User: What chemical problem does a binder face on this Gordonia protein, the coenzyme Q-binding COQ10 START domain-containing protein?

The target is: MIHEKYQLAVPAAPEVALAILKDVEGMDAWLRPHLPRWPKITASTWVVERTDDGDPLLVAAKTSALGISDETLTAYRWTPDGVTTTLRSSRVLRSSQSTYAIEETAAGTSLMRVEVSADVKIRLPRILERRMESVQRDFATALQRAFVAEAERRRRR

The starting minibinder, 87 residues long, is: DEEEIREIKEFLKIFIKDAEESIKEYEESGDAERLEFAVEDFNRVSNLYMKVLRKDGSEESKRIIREALEKRESYKKRLEEVKRRNS

This is the structural model for those sequences.
Amino acid sequence: MIHEKYQLAVPAAPEVALAILKDVEGMDAWLRPHLPRWPKITASTWVVERTDDGDPLLVAAKTSALGISDETLTAYRWTPDGVTTTLRSSRVLRSSQSTYAIEETAAGTSLMRVEVSADVKIRLPRILERRMESVQRDFATALQRAFVAEAERRRRR
Amino acid sequence: DEEEIREIKEFLKIFIKDAEESIKEYEESGDAERLEFAVEDFNRVSNLYMKVLRKDGSEESKRIIREALEKRESYKKRLEEVKRRNS
């Protein structure tokens, strides 16, 4: 069972932070410059179903790193201040859930609270489990940096 | 670049070794789960081998990888047969 909880200072208003979360299909582009050169992490994400308001409701992804690949379907439930995601299917994970909650901290800045849990169903040799944990940690760090950078970029507009 | 290929080679060795150990355990116990572990390891070899062959086309590398991919097909068929009998 994986369980991560953290807070991210976002240099943009809550509506900008929320818009970045909704830009699921744009994530590959703003994330890629922040990913480590090695190991190569590939990701392709697309929206399968949208709400009446056009927000992502069901999202598919194909991901791979170090010869391990996944194809996921994830349900999104939007709130005024964030999103909850629930895994519907995966080759790698038995279950996964995340919560993103955004609050304004000052005019034009936000705090995003993130909680993620996951239960892995595939078996890997122990040495590779440790390496994959480090890859996941590096990916999470890159995602946080990329999110902040994208918030900064959108704010300057 | 060289660091990338070196790590991939190490991963391939680990997957192949673990698959062979899992097959040995299967042969000793008849446990289909061990056969599943081996097939999964060989699937991971099939996901990575092209990167190695593009940079190290040595006959030893080709032989090791070809042997692993042949085992993948053979044990995958056996796993399907075992699951069919047990369902």
């Amino acid at each position: 069972m994986i369980h991560e909880k953290y807070q991210l200072a976002v240099p943009a208003a809550p509506e900008v932070a929320l818009a970045i979360l909704k830009d699921v299909e744009g994530m590959d582009a703003w994330l890629r410059p922040h990913l480590p050169r090695w190991p190569k992490i590939t990701a392709s994400t697309w929206v399968v179903e949208r709400t009446d308001d056009g927000d992502p409701l069901l999202v598919a992804a194909k991901t791979s790193a170090l010869g391990i690949s996944d194809e996921t379907l994830t349900a999104y439930r939007w709130t005024p201040d964030g999103v909850t995601t629930t895994l519907r299917s995966s080759r790698v994970l038995r279950s996964s859930q995340s919560t993103y909650a955004i609050e304004e901290t000052a005019a034009g800045t936000s705090l995003m609270r993130v909680e993620v849990s996951a239960d892995v169903k595939i078996r890997l040799p122990r040495i590779l489990e440790r390496r994959m944990e480090s890859v996941q940690r590096d990916f999470a760090t890159a995602l946080q940096r990329a999110f902040v950078a994208e918030a900064e970029r959108r704010r300057r507009r | 670049d060289e660091e990338e290929i070196r790590e991939i080679k190490e991963f391939l060795k680990i997957f192949i070794k673990d698959a062979e150990e899992s097959i040995k355990e299967y042969e000793e116990s008849g446990d289909a789960e061990r056969l599943e572990f081996a097939v999964e390891d060989f699937n991971r070899v099939s996901n990575l081998y092209m990167k190695v062959l593009r940079k190290d086309g040595s006959e030893e590398s080709k032989r090791i990888i070809r042997e692993a991919l042949e085992k993948r097909e053979s044990y995958k068929k056996r796993l399907e047969e075992v699951k069919r009998r047990n369902s």

Model: The site mixes oily side chains with positively charged ones, spread over loops, strand and helix. Covering oily surface is generally favorable, but polar groups that lose their water need new partners. All structures and binding effects here are predicted by computer, not measured in a laboratory.

User: With the starting design as the baseline, is there any predicted binding benefit from Ile8Val and Phe11Ala?

Model: None, the pair is a predicted liability. Both mutations shrink hydrophobic side chains on the binder's first helix. Neither design has a reliable placement on the target, so contacts cannot explain the drop. The baseline stays.

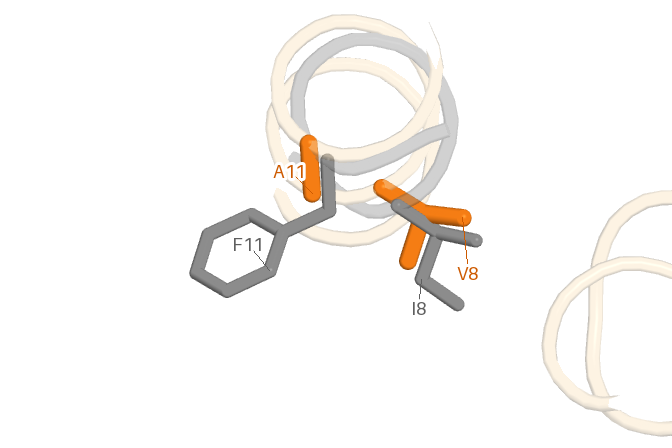
Phe11Ala and Ile8Val, with the old binder overlaid on the new pose, old side chains gray, new ones orange, and no target residue (otherwise blue) near enough to draw. These views use one predicted model apiece and draw its polar contacts as dashes; some don't hold up in repeat predictions, and the text doesn't count them.

User: Is the Glu4Asn, Glu7Leu variant predicted to bind worse?

Model: Yes, worse in the prediction, so it is dropped. The first helix loses two negative charges, but the docking remains uncertain and offers no explanation.

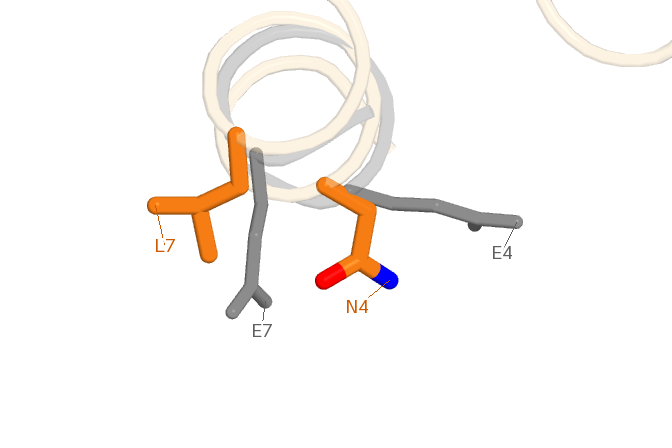
Glu7Leu and Glu4Asn, with the old binder overlaid on the new pose and no target residue in range.

User: Does the modelled binder bind better with Lys51Glu?

Model: Yes, it is predicted to bind far better, and becomes the baseline. A credible pose now appears, with Glu51 on the second helix just brushing target Trp38 and Lys40. Reversing the charge may remove repulsion from Lys40, since such light contact alone hardly explains the gain.

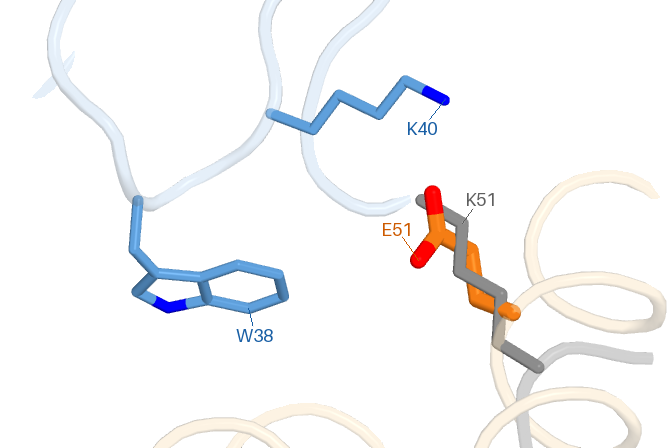
Lys51Glu beside target Trp38 and Lys40.

User: Would you expect Ile14Gln with Asp18Thr to help the binder engage the target?

Model: No, the pair should hinder engagement severely, and is discarded. On the baseline's first helix, Ile14 rests against target Pro125, Ile127 and Leu128, while Asp18 touches Pro125 and forms a salt bridge with target Arg123. The variant gives up both a hydrocarbon side chain and a charge, and no longer docks convincingly. Either change could be responsible.

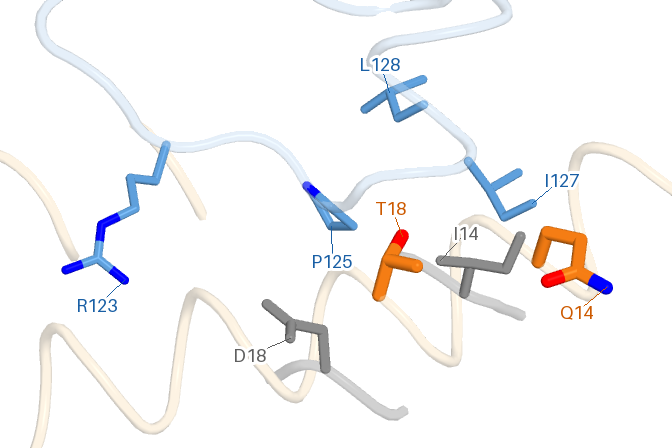
Ile14Gln and Asp18Thr with target Arg123, Pro125, Ile127 and Leu128.

User: Does combining Glu4Val, Glu7Lys, Ile8His and Arg44Val lose or gain predicted affinity?

Model: It loses a great deal of predicted affinity, so the baseline holds. Binder Glu4 and Ile8 lie against target Trp38, and Glu7 hydrogen-bonds to that tryptophan while pairing with target Arg131. Arg44, on the second helix, meets target Gly67 and hydrogen-bonds to the backbone of target Arg123. The variant has no dependable pose. Lysine facing Arg131 could be repelled, but four simultaneous mutations obscure the cause.

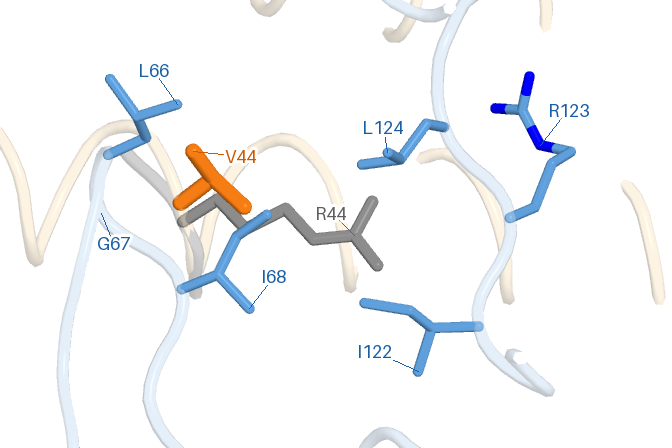
Arg44Val near target Gly67, Ile68 and Arg123.

User: Any predicted benefit from Glu7His with Phe37Glu?

Model: None, they are a major predicted liability and are left out. Mostly neutral histidine is a poor substitute in Glu7's salt bridge, and the second helix loses the Phe37 ring that leans on target Arg123. The placement becomes uncertain, perhaps for both reasons.

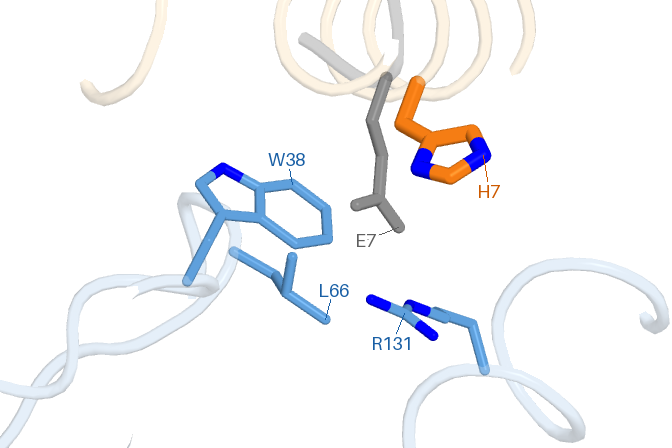
Glu7His with target Trp38, Leu66 and Arg131.

User: Is the Glu10Leu, Gly57Pro variant expected to bind worse?

Model: No, it is expected to bind better, and takes over as the baseline. Neither original residue has a steady target contact. Leu10 grazes target Ile127, possibly extending the first helix's oily face. Pro57 makes no lasting contact, though it may stiffen its binder loop. Their contributions cannot be separated.

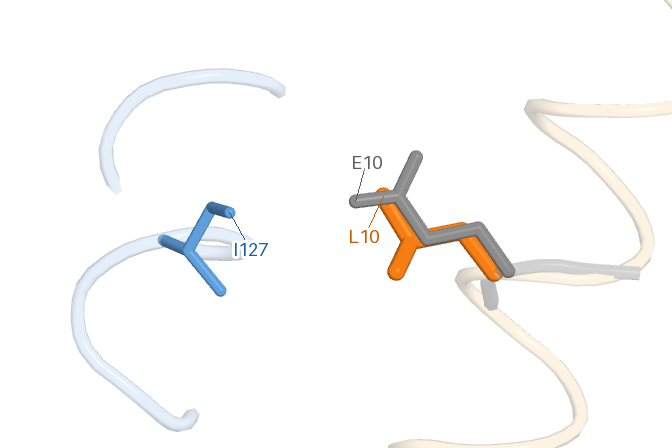
Glu10Leu beside target Ile127.

User: Is predicted binding better with Glu7Tyr and Arg44Asn?

Model: No, the prediction is far worse, with no trustworthy pose, and the baseline stays. Tyrosine lacks Glu7's charge for pairing with target Arg131, and the shorter asparagine may not reach target Gly67 as Arg44 does.

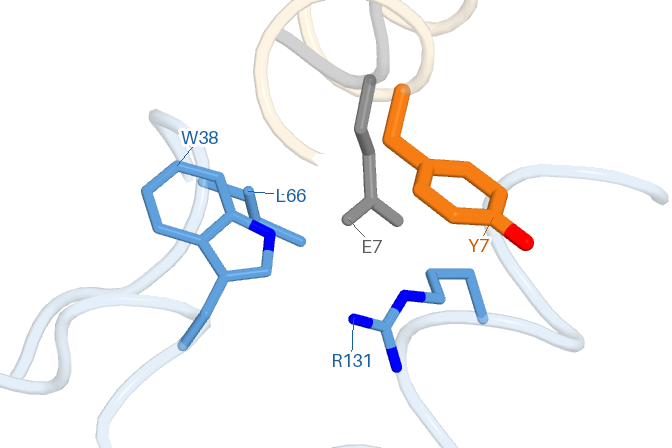
Glu7Tyr overlaid on the earlier pose, with target Trp38, Leu66 and Arg131.

User: Should Glu4Leu, Glu7Lys, Ile8Met and Leu10Gly together help engagement?

Model: No, they are expected to hinder it greatly, and none is kept. The docking turns unreliable once all three first-helix residues touching target Trp38 are replaced. Lys7 again brings a positive charge toward target Arg131, while Gly10 gives up the slight touch on target Ile127 and may loosen the helix.

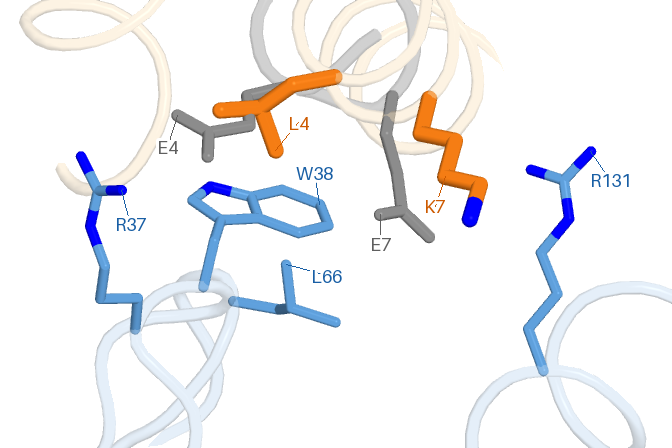
Glu7Lys and Glu4Leu with target Arg37, Trp38, Leu66 and Arg131.

User: Does Ile8Met with Ile14Gln lose or gain computed affinity?

Model: Neither, it is computed to be about equal, so the baseline is unchanged. Met8 covers target Trp38 as isoleucine does. Gln14 keeps target Leu128 and trades Pro125 for Ile127, while binder Glu7 picks up target Leu66. Glutamine's methylene groups apparently pack well enough. That casts suspicion on Asp18Thr in the earlier round, although the baseline differs.

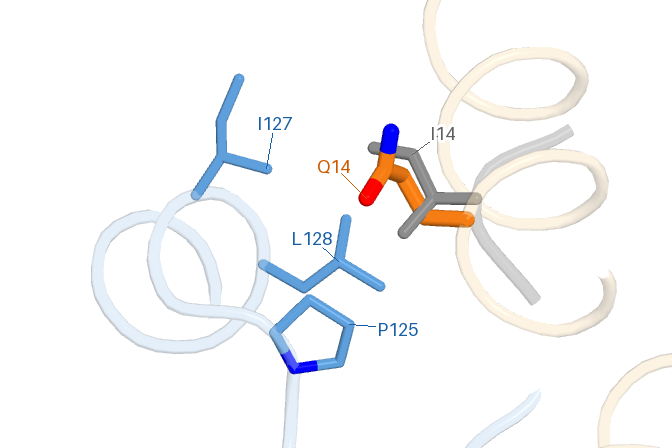
Ile14Gln with target Pro125, Ile127 and Leu128.

User: Do the predictions show any benefit from Glu4Ile and Glu7Asp?

Model: None, they show a large liability, and the pair is rejected. No convincing pose remains. Aspartate keeps the charge with less reach toward target Trp38 and Arg131, while Ile4 puts a branched, uncharged side chain where glutamate meets Trp38. Either might matter.

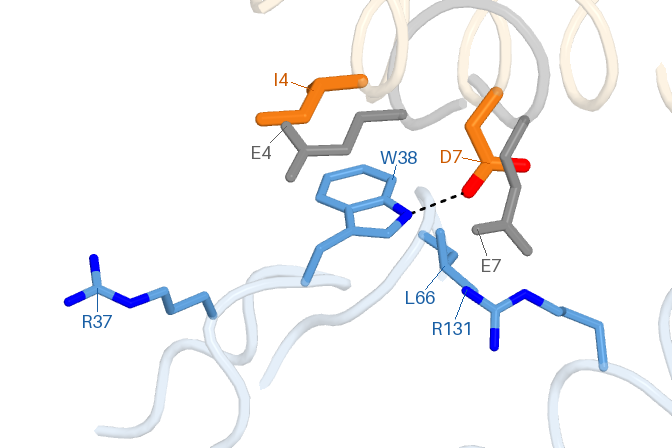
Glu7Asp and Glu4Ile with target Arg37, Trp38, Leu66 and Arg131.

User: Will the Arg54Glu, Ser74Lys variant bind worse in the model?

Model: No, better in the model, making it the new baseline. These positions, on the second and third helices, have no stable target contact before or after, but binder Glu51 now settles against target Trp38. The effect seems indirect, perhaps electrostatic.

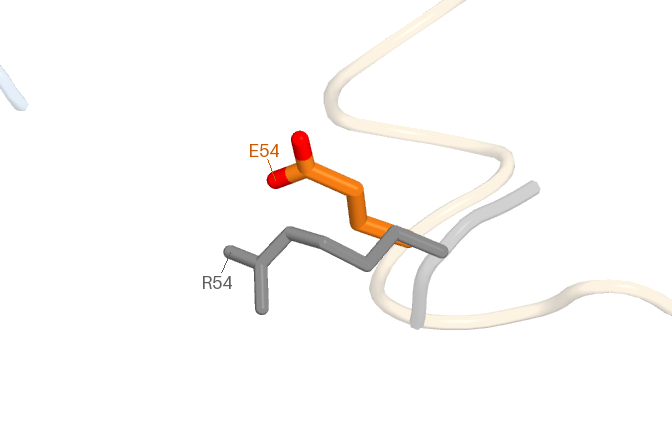
Arg54Glu, with no target residue close enough to draw.

User: Is the binder predicted to bind better with Ile14Gln, Glu20Asp, Asp41Asn and Glu73Lys?

Model: Yes, the prediction improves, and all four enter the baseline. Gln14 touches target Pro125 and Leu128 just as isoleucine does, and the other three positions have no persistent contact. Binder Arg44 gains target Ile68, while Asp18 leaves target Pro125 and Phe37 leaves target Arg123. These shifts do not single out a helpful mutation.

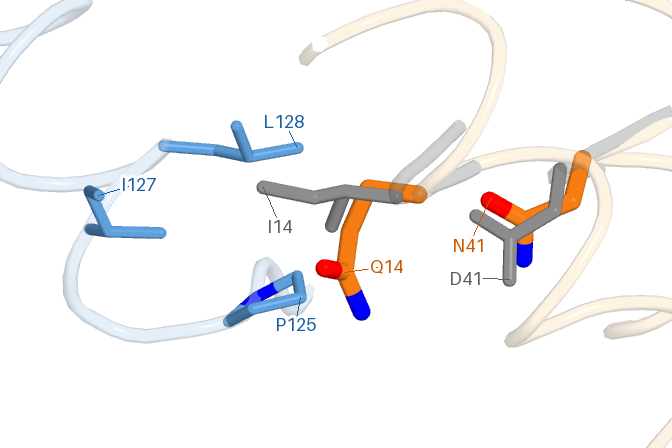
Ile14Gln and Asp41Asn, with target Pro125, Ile127 and Leu128.

User: Would you expect Leu48Tyr to help engagement?

Model: No, it should be a severe hindrance, so leucine stays. Leu48, on the second helix, fits against target Leu66 and Gly67, and with tyrosine the pose is no longer credible. Glycine lets a partner approach the backbone closely, probably leaving too little room for a large ring and its hydroxyl.

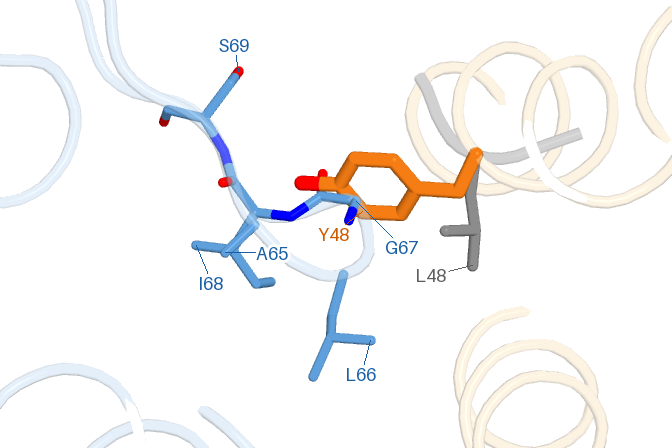
Leu48Tyr overlaid on the earlier pose, with target Leu66, Gly67 and Ile68.

User: Does the Glu7Tyr, Phe11Leu variant lose or gain modelled affinity?

Model: It loses modelled affinity heavily and is set aside. Tyr7 touches target Trp38, Ile127 and Arg131 and hydrogen-bonds to Ile127's backbone, but the salt bridge and the hydrogen bond to Trp38 disappear. Phe11 spans target Leu66, Leu128, Arg131 and Met132, whereas leucine reaches only Leu128. Binder Gln14, Phe15 and Glu51 also lose contacts. Lost charge pairing and a less filled hydrophobic patch may both contribute.

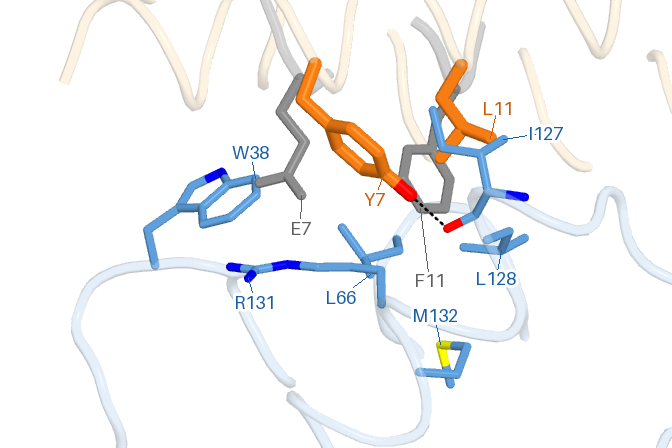
Glu7Tyr and Phe11Leu with target Trp38, Leu66, Leu128, Arg131 and Met132.

User: Is any binding benefit expected from Glu7Asp with Asn47Arg?

Model: None, the pair is expected to be a serious liability, and the baseline stands. Yet Asp7 retains glutamate's contacts, and Arg47, on the second helix, keeps asparagine's hydrogen bonds to target Ser69 and the backbone of target Gly67. Binder Arg44 loses target Ile68, but Leu10 gains target Ile127 and Glu40 forms a salt bridge with target Arg91. The contacts leave so large a drop unexplained.

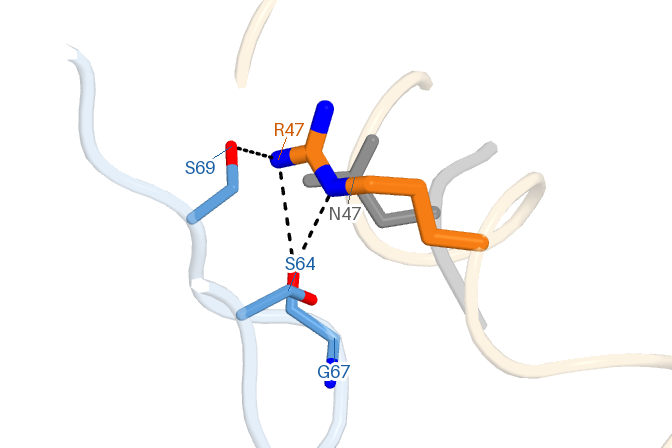
Asn47Arg with target Ser64, Gly67 and Ser69.

User: Is the Phe15Gly variant predicted to bind worse?

Model: Yes, far worse by prediction, so phenylalanine remains. Its ring extends from the first helix to target Gly67, Ile68 and Leu128, bridging two segments of the site. With glycine the docking is uncertain, probably because that packing is gone and the helix is more flexible.

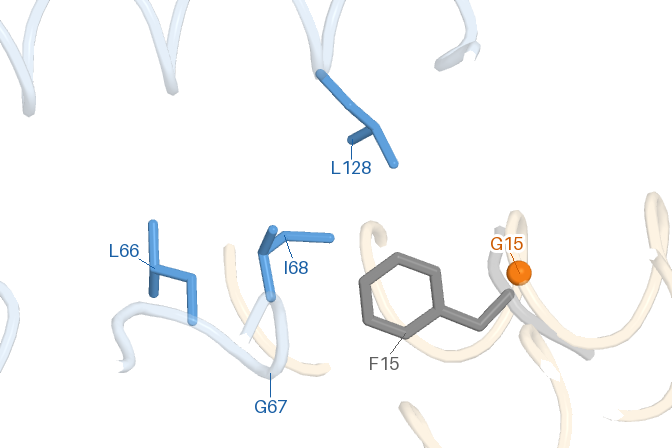
Phe15Gly overlaid on the earlier pose, with target Leu66, Gly67, Ile68 and Leu128.

User: Does the modelled complex bind better with Glu7Ile and Gln14Met?

Model: No, it is predicted to be much worse, and neither is kept. Ile7 still touches target Trp38 and Arg131 but can form neither the hydrogen bond nor the salt bridge. Met14 adds target Leu124 to glutamine's contacts, while binder Glu51 loses Trp38. Extra oily contact apparently does not make up for the polar losses.

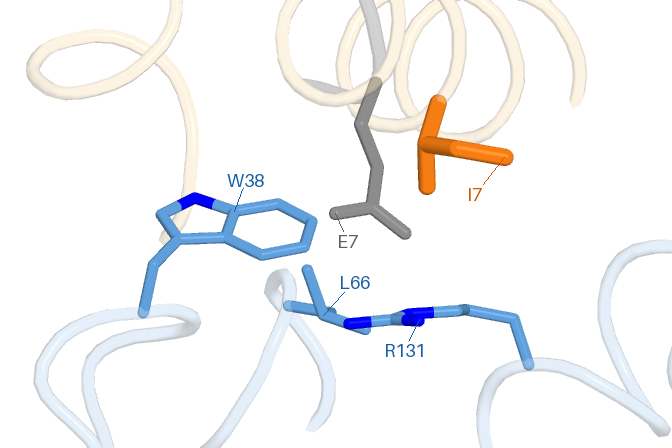
Glu7Ile with target Trp38, Leu66 and Arg131.

User: Which design is best overall, and what does this target want?

Model: The best carries Glu10Leu, Ile14Gln, Glu20Asp, Asp41Asn, Lys51Glu, Arg54Glu, Gly57Pro, Glu73Lys and Ser74Lys. It is predicted to bind far better than the start, with a confidently modelled interface.

Its sequence is: DEEEIREIKLFLKQFIKDADESIKEYEESGDAERLEFAVENFNRVSNLYMEVLEKDPSEESKRIIREALEKRKKYKKRLEEVKRRNS

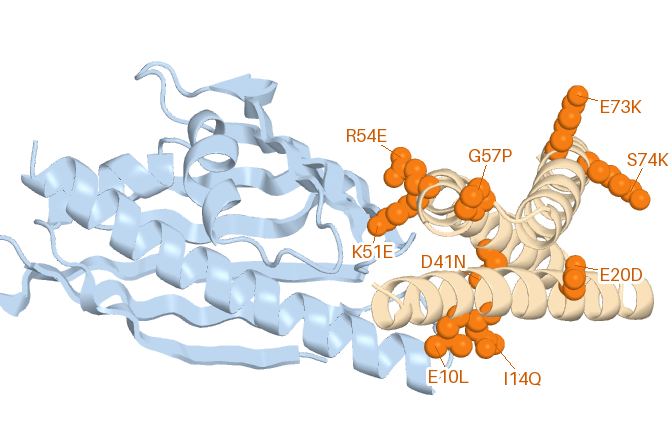
The final complex, target pale blue and binder pale orange, with side chains that differ from the start as orange spheres.

The predictions favor a hydrophobic center on the first helix, with Phe11 and Phe15 covering the target patch around Leu66, Ile68, Leu128 and Met132. Binder Leu10 and Gln14 flank target Leu128, and position 14 can take isoleucine or glutamine. On the second helix, they favor a modestly sized Leu48 against target Leu66 and Gly67, with Arg44 packing alongside and Asn47 hydrogen-bonding to target Gly67 and Ser69.

Binder Glu4, Glu7, Ile8, Glu51 and Lys55 surround target Trp38. Glutamate is favored over lysine at 51, and also favored at 7, where it links target Trp38 and Arg131. Every variant replacing Glu7 fares worse, though none changes it alone. The predictions argue most directly against lysine at 51, tyrosine at 48 and glycine at 15, and more tentatively against shrinking Phe11 or replacing Glu7.